# Fitting an antibody to a thioredoxin-like fold

A surface that mixes charged loops with nonpolar side chains poses an awkward chemical problem: a binder must cover the greasy parts while replacing the hydrogen bonds that polar groups lose when water leaves. The target here, an archaeal thioredoxin-like fold domain-containing protein, offered such a surface to an antibody Fv.

Target sequence: MKTSSVRLKLKIFHGENCPNCPPAISLGKELAARGFYIEFICVDEVDGMAEAAFHMIQSTPSIIVVNHNDEEILSWRGKVPSMDEILPLLEALKNGRD

Starting Fv: VH: EVQLVESGGGLVQPKGSLKLSCAASGFTFSLLNMNWVRQAPGKGLEWVARILSKPQNYVTYYADSVKDRFTISRDDSQSMLYLQMNNLKTEDTAMYYCVRIDFLYWGQGTSVTVSS VL: DIQMTQSPASLSASVGETVTITCRASGNIGKRLAWFQQKQGKSPQLLVYNAKSLEDGVPSRFSGSGSGTQYSLKINSLQPEDFGSYYCQHYYSNVYTFGGGTKLEIK

In silico complex, binder last:
């Protein structure tokens, strides 16, 4: 199955003492309901801390869009985009031109 | 279908310059990071340069072997990727490939020979 | 910088044999490793990503394994179309590193 689209995964980095993280989590859940592959990564856990280090995450929330090889395509570091900002970008990447 | 077509290779003398081009089609070029990878005759693959997409402000990265001599650039309106190569050395002799971020799509390559 | 040492540099084998190619990283790369196949005169093609995941359309006789600093590509029951060169690749911090390659030849 080869397509012009890029295989996408969204990584949403969050923490326990993070007052701005609830909007990021909500965005992630909405995107998951639309069929996007979302990973929620808690930076206060060992595995989450390692993931954050790999992607050079310095603050939460952060949203990183990656391909299958964990290479960054898009990022919002220390902030949360609106659905109107992120969804068109994800759809353009997902649907590609044939 | 995704297509990547390189051009601009040729024979050039040491310390000379060349500019390679890659015409991209079949995908949303402006949203994807792009790479150049090279392969010297009979040798392995070497990543050369990467340019990030428009949303990532076109940031560039280079292998140490080409830093300060090569410049990667793009023209999103024409879906073109470029590699300006200056101060060329014989060790820059290689097939140069245009490669999309996911490394699933490679061009067929354009050949560069640096020789006196 | 992470360096990738790939071995062997060349390998001769017969159709039907099983071979293993290895790639050693100078530091822990957390399974962020890909394998590419390049047939003579052609562009490289992705076989495996994330150390173990087969790219769509790649035959199941190919398998990737490893963790930490040691990774392997195994090819069971070699077919004539499997001969060529193989490269491992690691990605980190917007930089890519390829292993030196393994040329797989028919015995």
């Amino acid at each position: 199955m080869k397509t012009s689209s890029v295989r996408l995964k969204l990584k949403i980095f969050h923490g326990e003492n993070c007052p701005n993280c609830p909007p990021a989590i909500s965005l992630g859940k909405e995107l998951a309901a639309r069929g996007f592959y979302i990973e929620f990564i808690c930076v206060d856990e060992v595995d989450g801390m390692a993931e954050a280090a790999f992607h050079m995450i310095q603050s939460t929330p952060s949203i990183i869009v990656v391909n299958h090889n964990d290479e960054e395509i898009l990022s919002w570091r220390g902030k949360v985009p609106s659905m109107d900002e992120i969804l068109p970008l994800l759809e353009a990447l997902k649907n590609g031109r044939d | 279908e995704v297509q990547l077509v390189e051009s601009g290779g040729g024979l050039v003398q040491p310390k000379g310059s060349l500019k390679l081009s890659c015409a991209a089609s079949g995908f949303t070029f402006s949203l994807l990071n792009m790479n150049w990878v090279r392969q010297a005759p009979g040798k392995g693959l070497e990543w050369v340069a990467r340019i990030l997409s428009k949303p990532q402000n076109y940031v560039t990265y280079y292998a140490d072997s080409v830093k300060d001599r090569f410049t990667i650039s793009r023209d999103d309106s024409q879906s073109m990727l470029y590699l300006q190569m200056n101060n060329l050395k014989t060790e820059d002799t290689a097939m140069y490939y245009c490669v999309r971020i996911d490394f699933l799509y490679w061009g067929q390559g354009t050949s560069v020979t640096v020789s006196s | 910088d992470i360096q990738m040492t790939q071995s062997p540099a060349s390998l001769s084998a017969s159709v039907g044999e099983t071979v293993t190619i290895t790639c050693r990283a100078s530091g822990n790369i957390g399974k962020r490793l890909a394998w590419f196949q390049q047939k003579q005169g052609k562009s490289p093609q992705l076989l495996v990503y994330n150390a173990k995941s087969l790219e769509d359309g790649v035959p199941s006789r190919f398998s990737g394994s490893g963790s930490g600093t040691q990774y392997s590509l195994k090819i069971n029951s070699l077919q004539p179309e499997d001969f060529g060169s193989y490269y491992c690749q690691h990605y980190y911090s917007n930089v890519y590193t390829f292993g030196g390659g393994t040329k797989l030849e028919i015995k």

The prefixes H: and L: mark the binder's heavy and light chains, and unprefixed residues belong to the target. Numbering runs sequentially along each chain, not by an antibody scheme. All structures and effects on binding were computed, and none was measured in a laboratory.

## Trial 1

With H:Phe103→Tyr + L:Asp56→Asn in place, the binder was predicted to fall far short of the starting design. Originally, H:Phe103 in CDR-H3 only grazed Glu71, and L:Asp56 in CDR-L2 only grazed Met1. The mutant could not be placed reliably on the target, so there were no new contacts to explain the result.

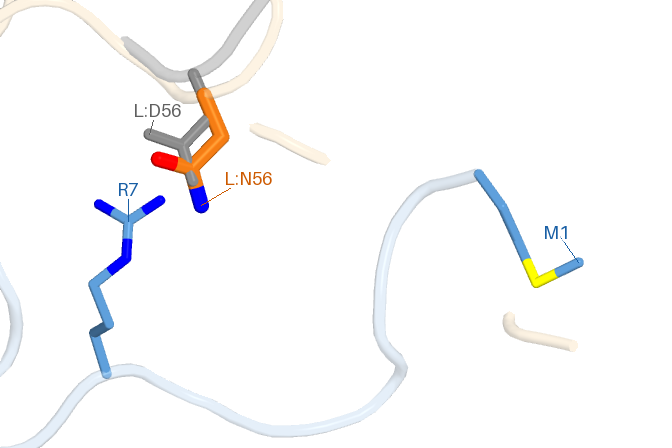
L:Asp56→Asn is shown with Met1 and Arg7, with the old side chain gray, the new one orange and target residues blue. Dashes in these pictures mark polar contacts in a single prediction; the text counts only contacts that most of the models share.

## Trial 2

Binding was modelled for H:Leu31→Phe + H:Leu104→Val + L:Ser93→Asn, which weakened it. In CDR-H1, H:Phe31 kept the leucine's contacts with the helical Leu89 and Leu93 and added Ala92. H:Val104 traded a faint touch on Arg7 for packing against Lys2, and L:Asn93 rested on Met56, which serine had hardly reached. These gains did not explain the decline, and the starting design remained the best so far.

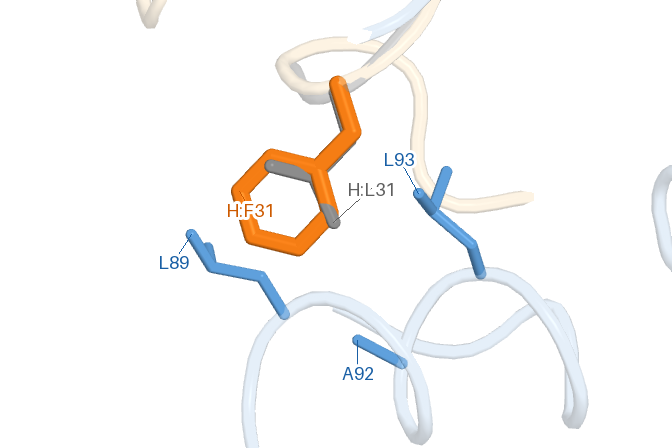
H:Leu31→Phe is shown with Leu89, Ala92 and Leu93.

## Trial 3

The binder bearing H:Thr28→Ala + H:Ile101→Met was predicted to engage the target more tightly than the best design so far. H:Thr28 had merely brushed Ala92, whereas alanine lay against Arg97 and Asp98 at the target's C-terminus. In CDR-H3, methionine kept isoleucine's packing on Glu71 and also reached the strand residue Ile73, plausibly because its chain is longer and more flexible. Either could have helped, and both were carried forward.

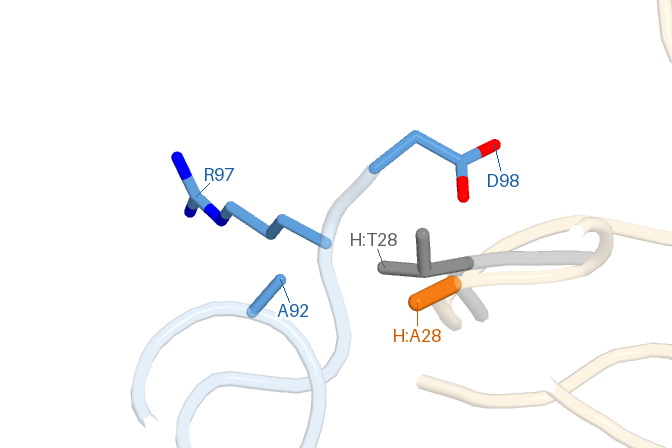
H:Thr28→Ala is shown with Ala92, Arg97 and Asp98.

## Trial 4

When H:Gln56→Arg + L:Asn50→Gln was introduced, predicted binding improved. H:Gln56 in CDR-H2 had hydrogen-bonded to the backbone of Glu72. Arginine kept that bond, packed along the glutamate and formed a salt bridge with it, a combination suited to its long chain and broad guanidinium group. L:Gln50 simply preserved asparagine's bond to the His68 backbone. Arginine therefore seemed the likelier contributor, and both mutations were kept.

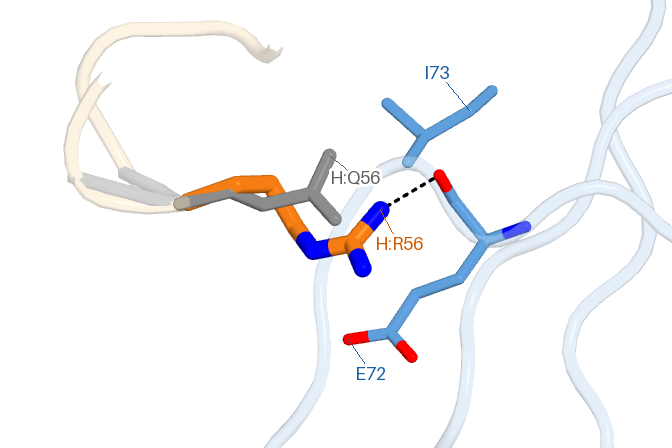
H:Gln56→Arg is shown with Glu72 and Ile73.

## Trial 5

Against H:Arg56→Lys + H:Asp102→Ser, the best design so far was predicted to remain much the better binder. Lysine retained the Glu72 salt bridge but lost the packing and the bond to that residue's backbone, suggesting that charge alone could not replace arginine. H:Ser102 kept the aspartate's main-chain bond to His68 and added one to Glu71, though loss of its carboxylate may also have mattered.

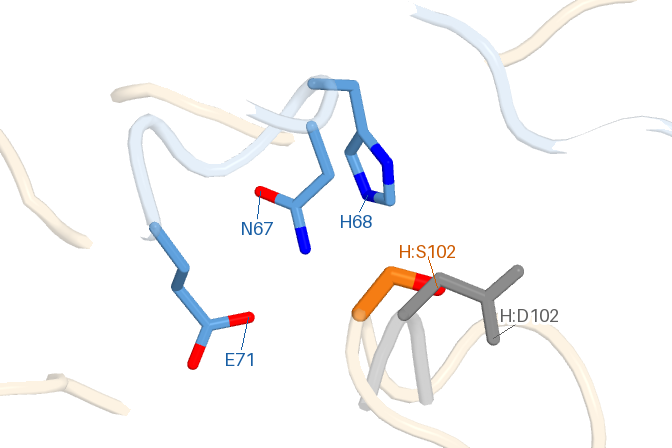
H:Asp102→Ser is shown with Asn67, His68 and Glu71.

## Trial 6

For H:Phe29→Asp + H:Leu31→Met, computed binding got far worse. H:Leu31 had covered Leu89 and Leu93, while H:Phe29 had no consistent target contact. The mutant yielded no trustworthy binding arrangement. Phenylalanine at this position commonly supports CDR-H1 from within, so a charge there may have unsettled the loop, but the methionine could not be cleared of blame.

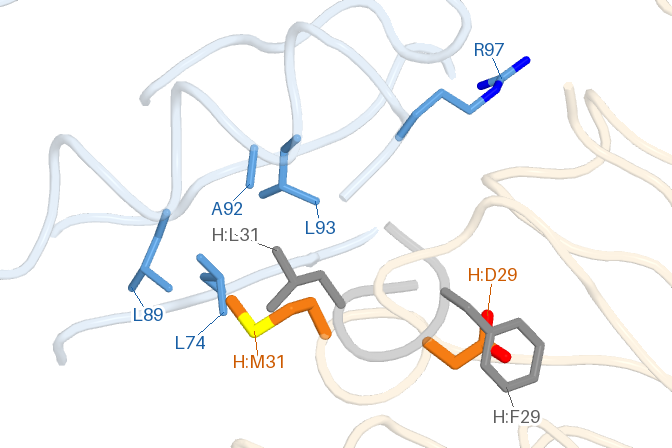
H:Leu31→Met and H:Phe29→Asp are shown with Leu74, Leu89, Ala92, Leu93 and Arg97.

## Trial 7

With H:Asp102→Ser + H:Tyr105→His in place, the modelled binder underperformed the best design so far. Serine again kept the main-chain bond to His68. Histidine preserved tyrosine's packing on Lys2 and its bond to the Thr3 backbone, but the smaller ring no longer lay against Thr3. Elsewhere, L:Tyr91 replaced L:Tyr92 on Phe54. Serine had now appeared in two weaker predictions, though never alone.

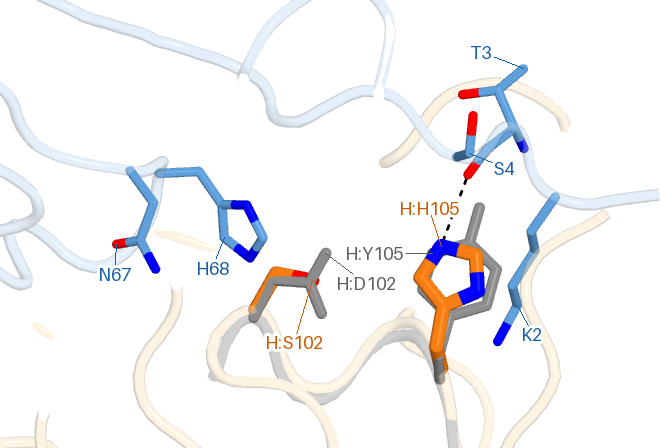
H:Asp102→Ser and H:Tyr105→His are shown with Lys2, Thr3, Ser4, Asn67 and His68.

## Trial 8

Binding was computed for H:Ser30→Trp + H:Leu104→Asp, which neither helped nor hurt appreciably. Tryptophan reached Leu89 from a position that had lacked a steady contact, but H:Leu31 lost its own hold there, so one nonpolar contact apparently replaced another. H:Asp104 kept leucine's main-chain bond to Lys2 without forming a salt bridge. Neither mutation was kept.

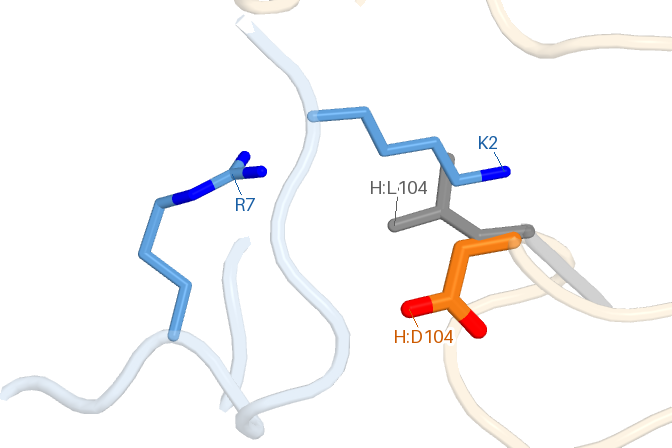
H:Leu104→Asp is shown with Lys2 and Arg7.

## Trial 9

The binder bearing H:Leu31→Ser + H:Leu32→Tyr + L:Tyr91→Ser was predicted to hold the target far less tightly than the best design so far. H:Tyr32 maintained packing on Val6 and Leu93 and added hydrogen bonds to their backbones. However, H:Ser31 lost Leu89, and L:Ser91 in CDR-L3 gave up packing on Glu71 for a glancing contact with Asn69. The small serines probably sacrificed more buried surface than the new bonds could repay.

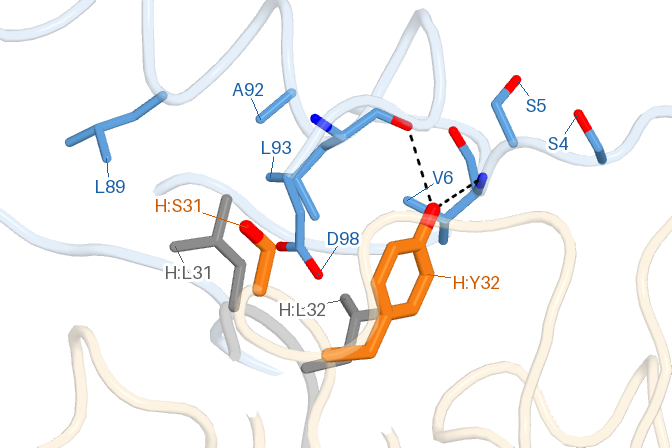
H:Leu32→Tyr and H:Leu31→Ser are shown with Val6, Leu89, Leu93 and neighboring target residues.

## Trial 10

When H:Arg50→Glu + H:Leu104→Glu + L:Tyr91→Ile was introduced, predicted binding improved. H:Glu104 exchanged a main-chain bond to Lys2 for a salt bridge with Arg7, perhaps because it reached farther than aspartate had. L:Ile91 packed on Asn69 as well as Glu71, and H:Asp102 gained contacts with His68 and Asn69.

In contrast, H:Glu50 replaced a salt bridge to Glu71 with a nearby like charge, which should be unfavorable and may simply have been outweighed. All three mutations were carried forward.

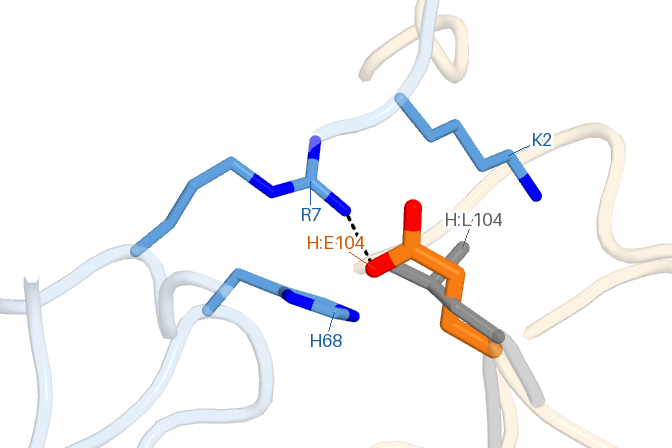
H:Leu104→Glu is shown with Lys2, Arg7 and His68.

## Trial 11

Against H:Gly26→Ser + H:Asp102→Asn, the best design so far stayed far ahead in predicted binding. Glycine's main chain had bonded to Ser4, whereas serine only skimmed Ser4 and Gly96, possibly because the loop needed glycine's conformational freedom. H:Asn102 bonded to Asn67 and packed on Asn67 and His68, but lost the main-chain bonds to His68 and Asn69. H:Leu32 also slipped off Ile73.

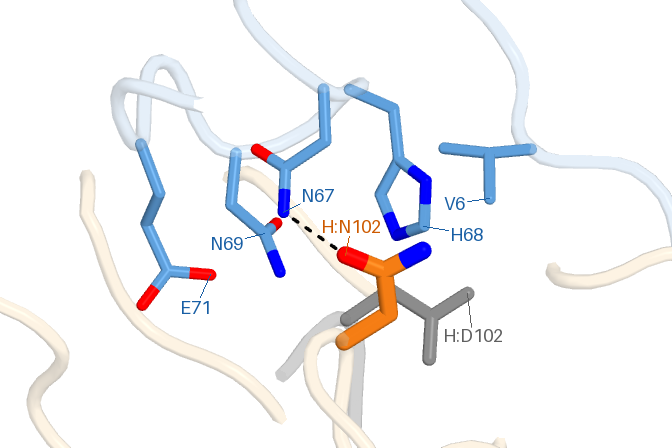
H:Asp102→Asn is shown with Val6, Asn67, His68, Asn69 and Glu71.

## Trial 12

For H:Met101→Ile + L:Gln50→Asn + L:Ile91→Tyr, modelled binding got far worse. Each mutation restored a starting residue and shortened or altered its reach. H:Ile101 lost Ile73, and L:Tyr91 lost Asn69. L:Gln50 had by now come to pack on Asn69 and bond to its backbone, whereas asparagine bonded to the His68 backbone instead. H:Asp102 also released Asn69, suggesting that a cooperative grip on this loop had come apart.

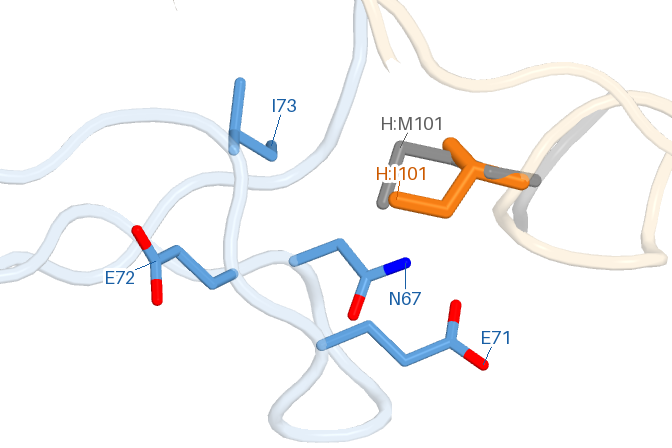
H:Met101→Ile is shown with Asn67, Glu71, Glu72 and Ile73.

## Trial 13

With L:Arg32→Phe + L:Asp56→Asn in place, the binder was predicted to underperform the best design so far. L:Arg32 in CDR-L1 had both packed on Phe54 and formed a salt bridge with Asp70. Phenylalanine could do only the first job, and L:Gln50 also lost its bond to Asn69. Neither residue at L:56 contacted the target consistently, so losing the arginine was the more plausible cause.

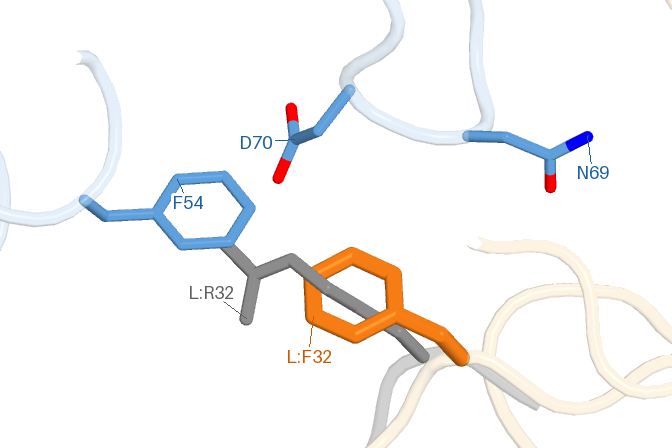
L:Arg32→Phe is shown with Phe54, Asn69 and Asp70.

## Trial 14

Binding was modelled for H:Leu32→Phe + L:Gln50→Asn + L:Ile91→Ser, which hurt it severely. H:Phe32 kept Val6 and Leu93 but missed Ile73, perhaps because a flat ring fitted less well than leucine's branched tip. L:Asn50 again bonded to His68 in place of Asn69, and L:Ser91 left Asn69 and scarcely met Glu71. As in trial 12, contacts with Asn69 and Ile73 were lost together.

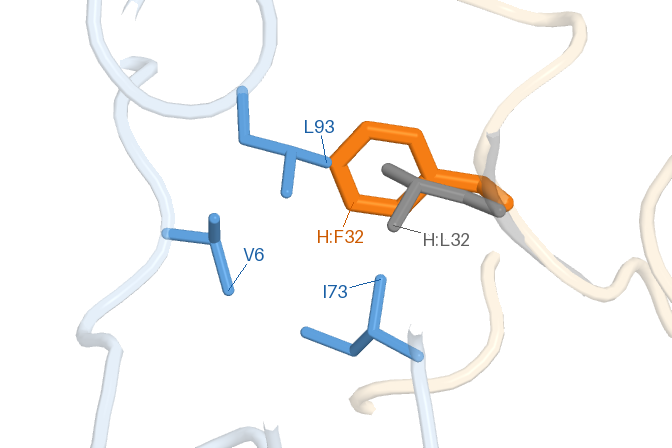
H:Leu32→Phe is shown with Val6, Ile73 and Leu93.

## Trial 15

The binder bearing H:Asp102→Tyr + L:Ile91→Leu was predicted to engage the target far more weakly than the best design so far. Tyrosine spread across Asn67, Asn69, Glu71 and Ile73 and bonded to the backbones of Asn67 and Glu71, but gave up aspartate's main-chain bonds to His68 and Asn69. L:Leu91 lost Asn69 and hardly reached Glu71. Because leucine and isoleucine are isomers, branching may have mattered, or the bulky tyrosine may have shifted the fit.

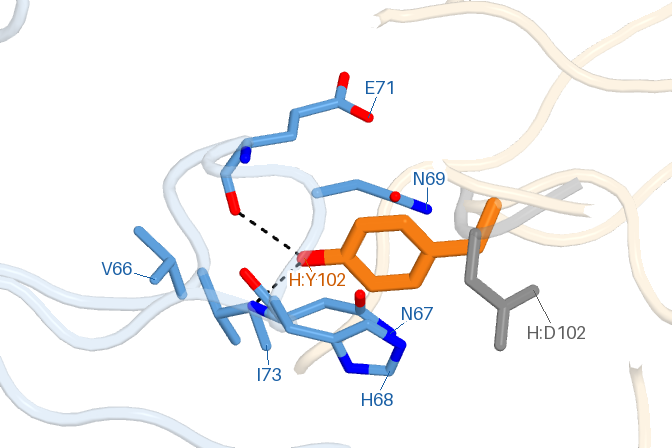
H:Asp102→Tyr is shown with Asn67, His68, Asn69, Glu71 and Ile73.

## Trial 16

When H:Arg56→Lys + H:Glu104→Tyr was introduced, predicted binding weakened sharply. Lysine kept the Glu72 salt bridge and this time packed on Glu72 and Ile73, but again lacked the bond to the Glu72 backbone. H:Tyr104 forfeited the Arg7 salt bridge for a slight touch on Thr3. Either lost polar interaction could have contributed.

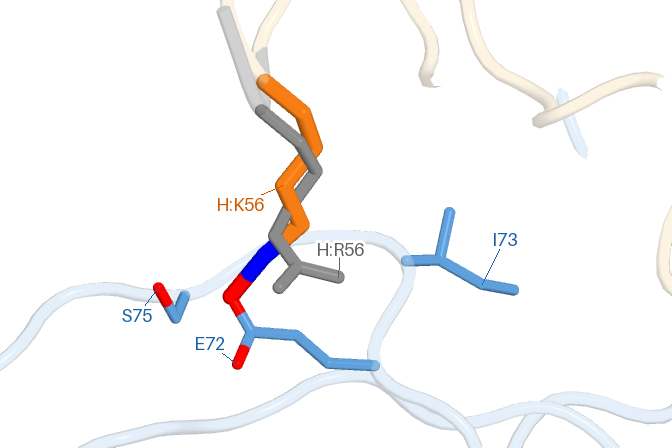
H:Arg56→Lys is shown with Glu72, Ile73 and Ser75.

## The final design

The best design overall came from trial 10 and carried H:Thr28→Ala + H:Arg50→Glu + H:Gln56→Arg + H:Ile101→Met + H:Leu104→Glu + L:Asn50→Gln + L:Tyr91→Ile. It was predicted to bind far better than the starting design, with a confidently modelled interface.

Final Fv: VH: EVQLVESGGGLVQPKGSLKLSCAASGFAFSLLNMNWVRQAPGKGLEWVAEILSKPRNYVTYYADSVKDRFTISRDDSQSMLYLQMNNLKTEDTAMYYCVRMDFEYWGQGTSVTVSS VL: DIQMTQSPASLSASVGETVTITCRASGNIGKRLAWFQQKQGKSPQLLVYQAKSLEDGVPSRFSGSGSGTQYSLKINSLQPEDFGSYYCQHIYSNVYTFGGGTKLEIK

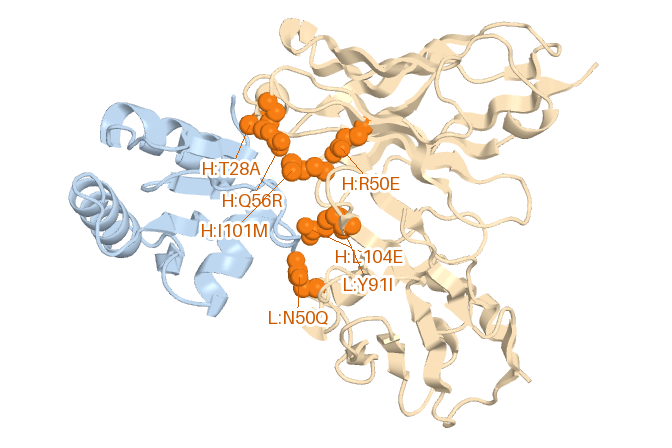
The whole final complex is shown with the target pale blue, the binder pale orange and side chains that differ from the start as orange spheres.

## What this target wants from a binder

Mutations always came in groups, so each preference is an inference. On the nonpolar surface formed by Val6, Ile73, Leu89 and Leu93, the predictions favored aliphatic side chains: leucines at H:31 and H:32 and a long methionine at H:101. Small residues, H:Gly26 and H:Ala28, suited the target's terminal segments, and H:Tyr105 lay by its N-terminus.

Along the loop from His68 to Glu72, the predictions favored H:Asp102, L:Gln50 and a β-branched L:Ile91, all converging on Asn69. They also favored long charged side chains in salt bridges: H:Arg56 with Glu72, L:Arg32 with Asp70 and H:Glu104 with Arg7. H:Glu50 came with a predicted improvement but had no evident merit of its own.

The predictions disfavored designs with aromatics at H:31 or H:32, serine at H:31 or L:91, lysine at H:56, a charge at H:29, or any tested replacement of H:Asp102. Extra contacts were an unreliable guide, and the favored design combined close aliphatic packing with polar groups able to reach their partners.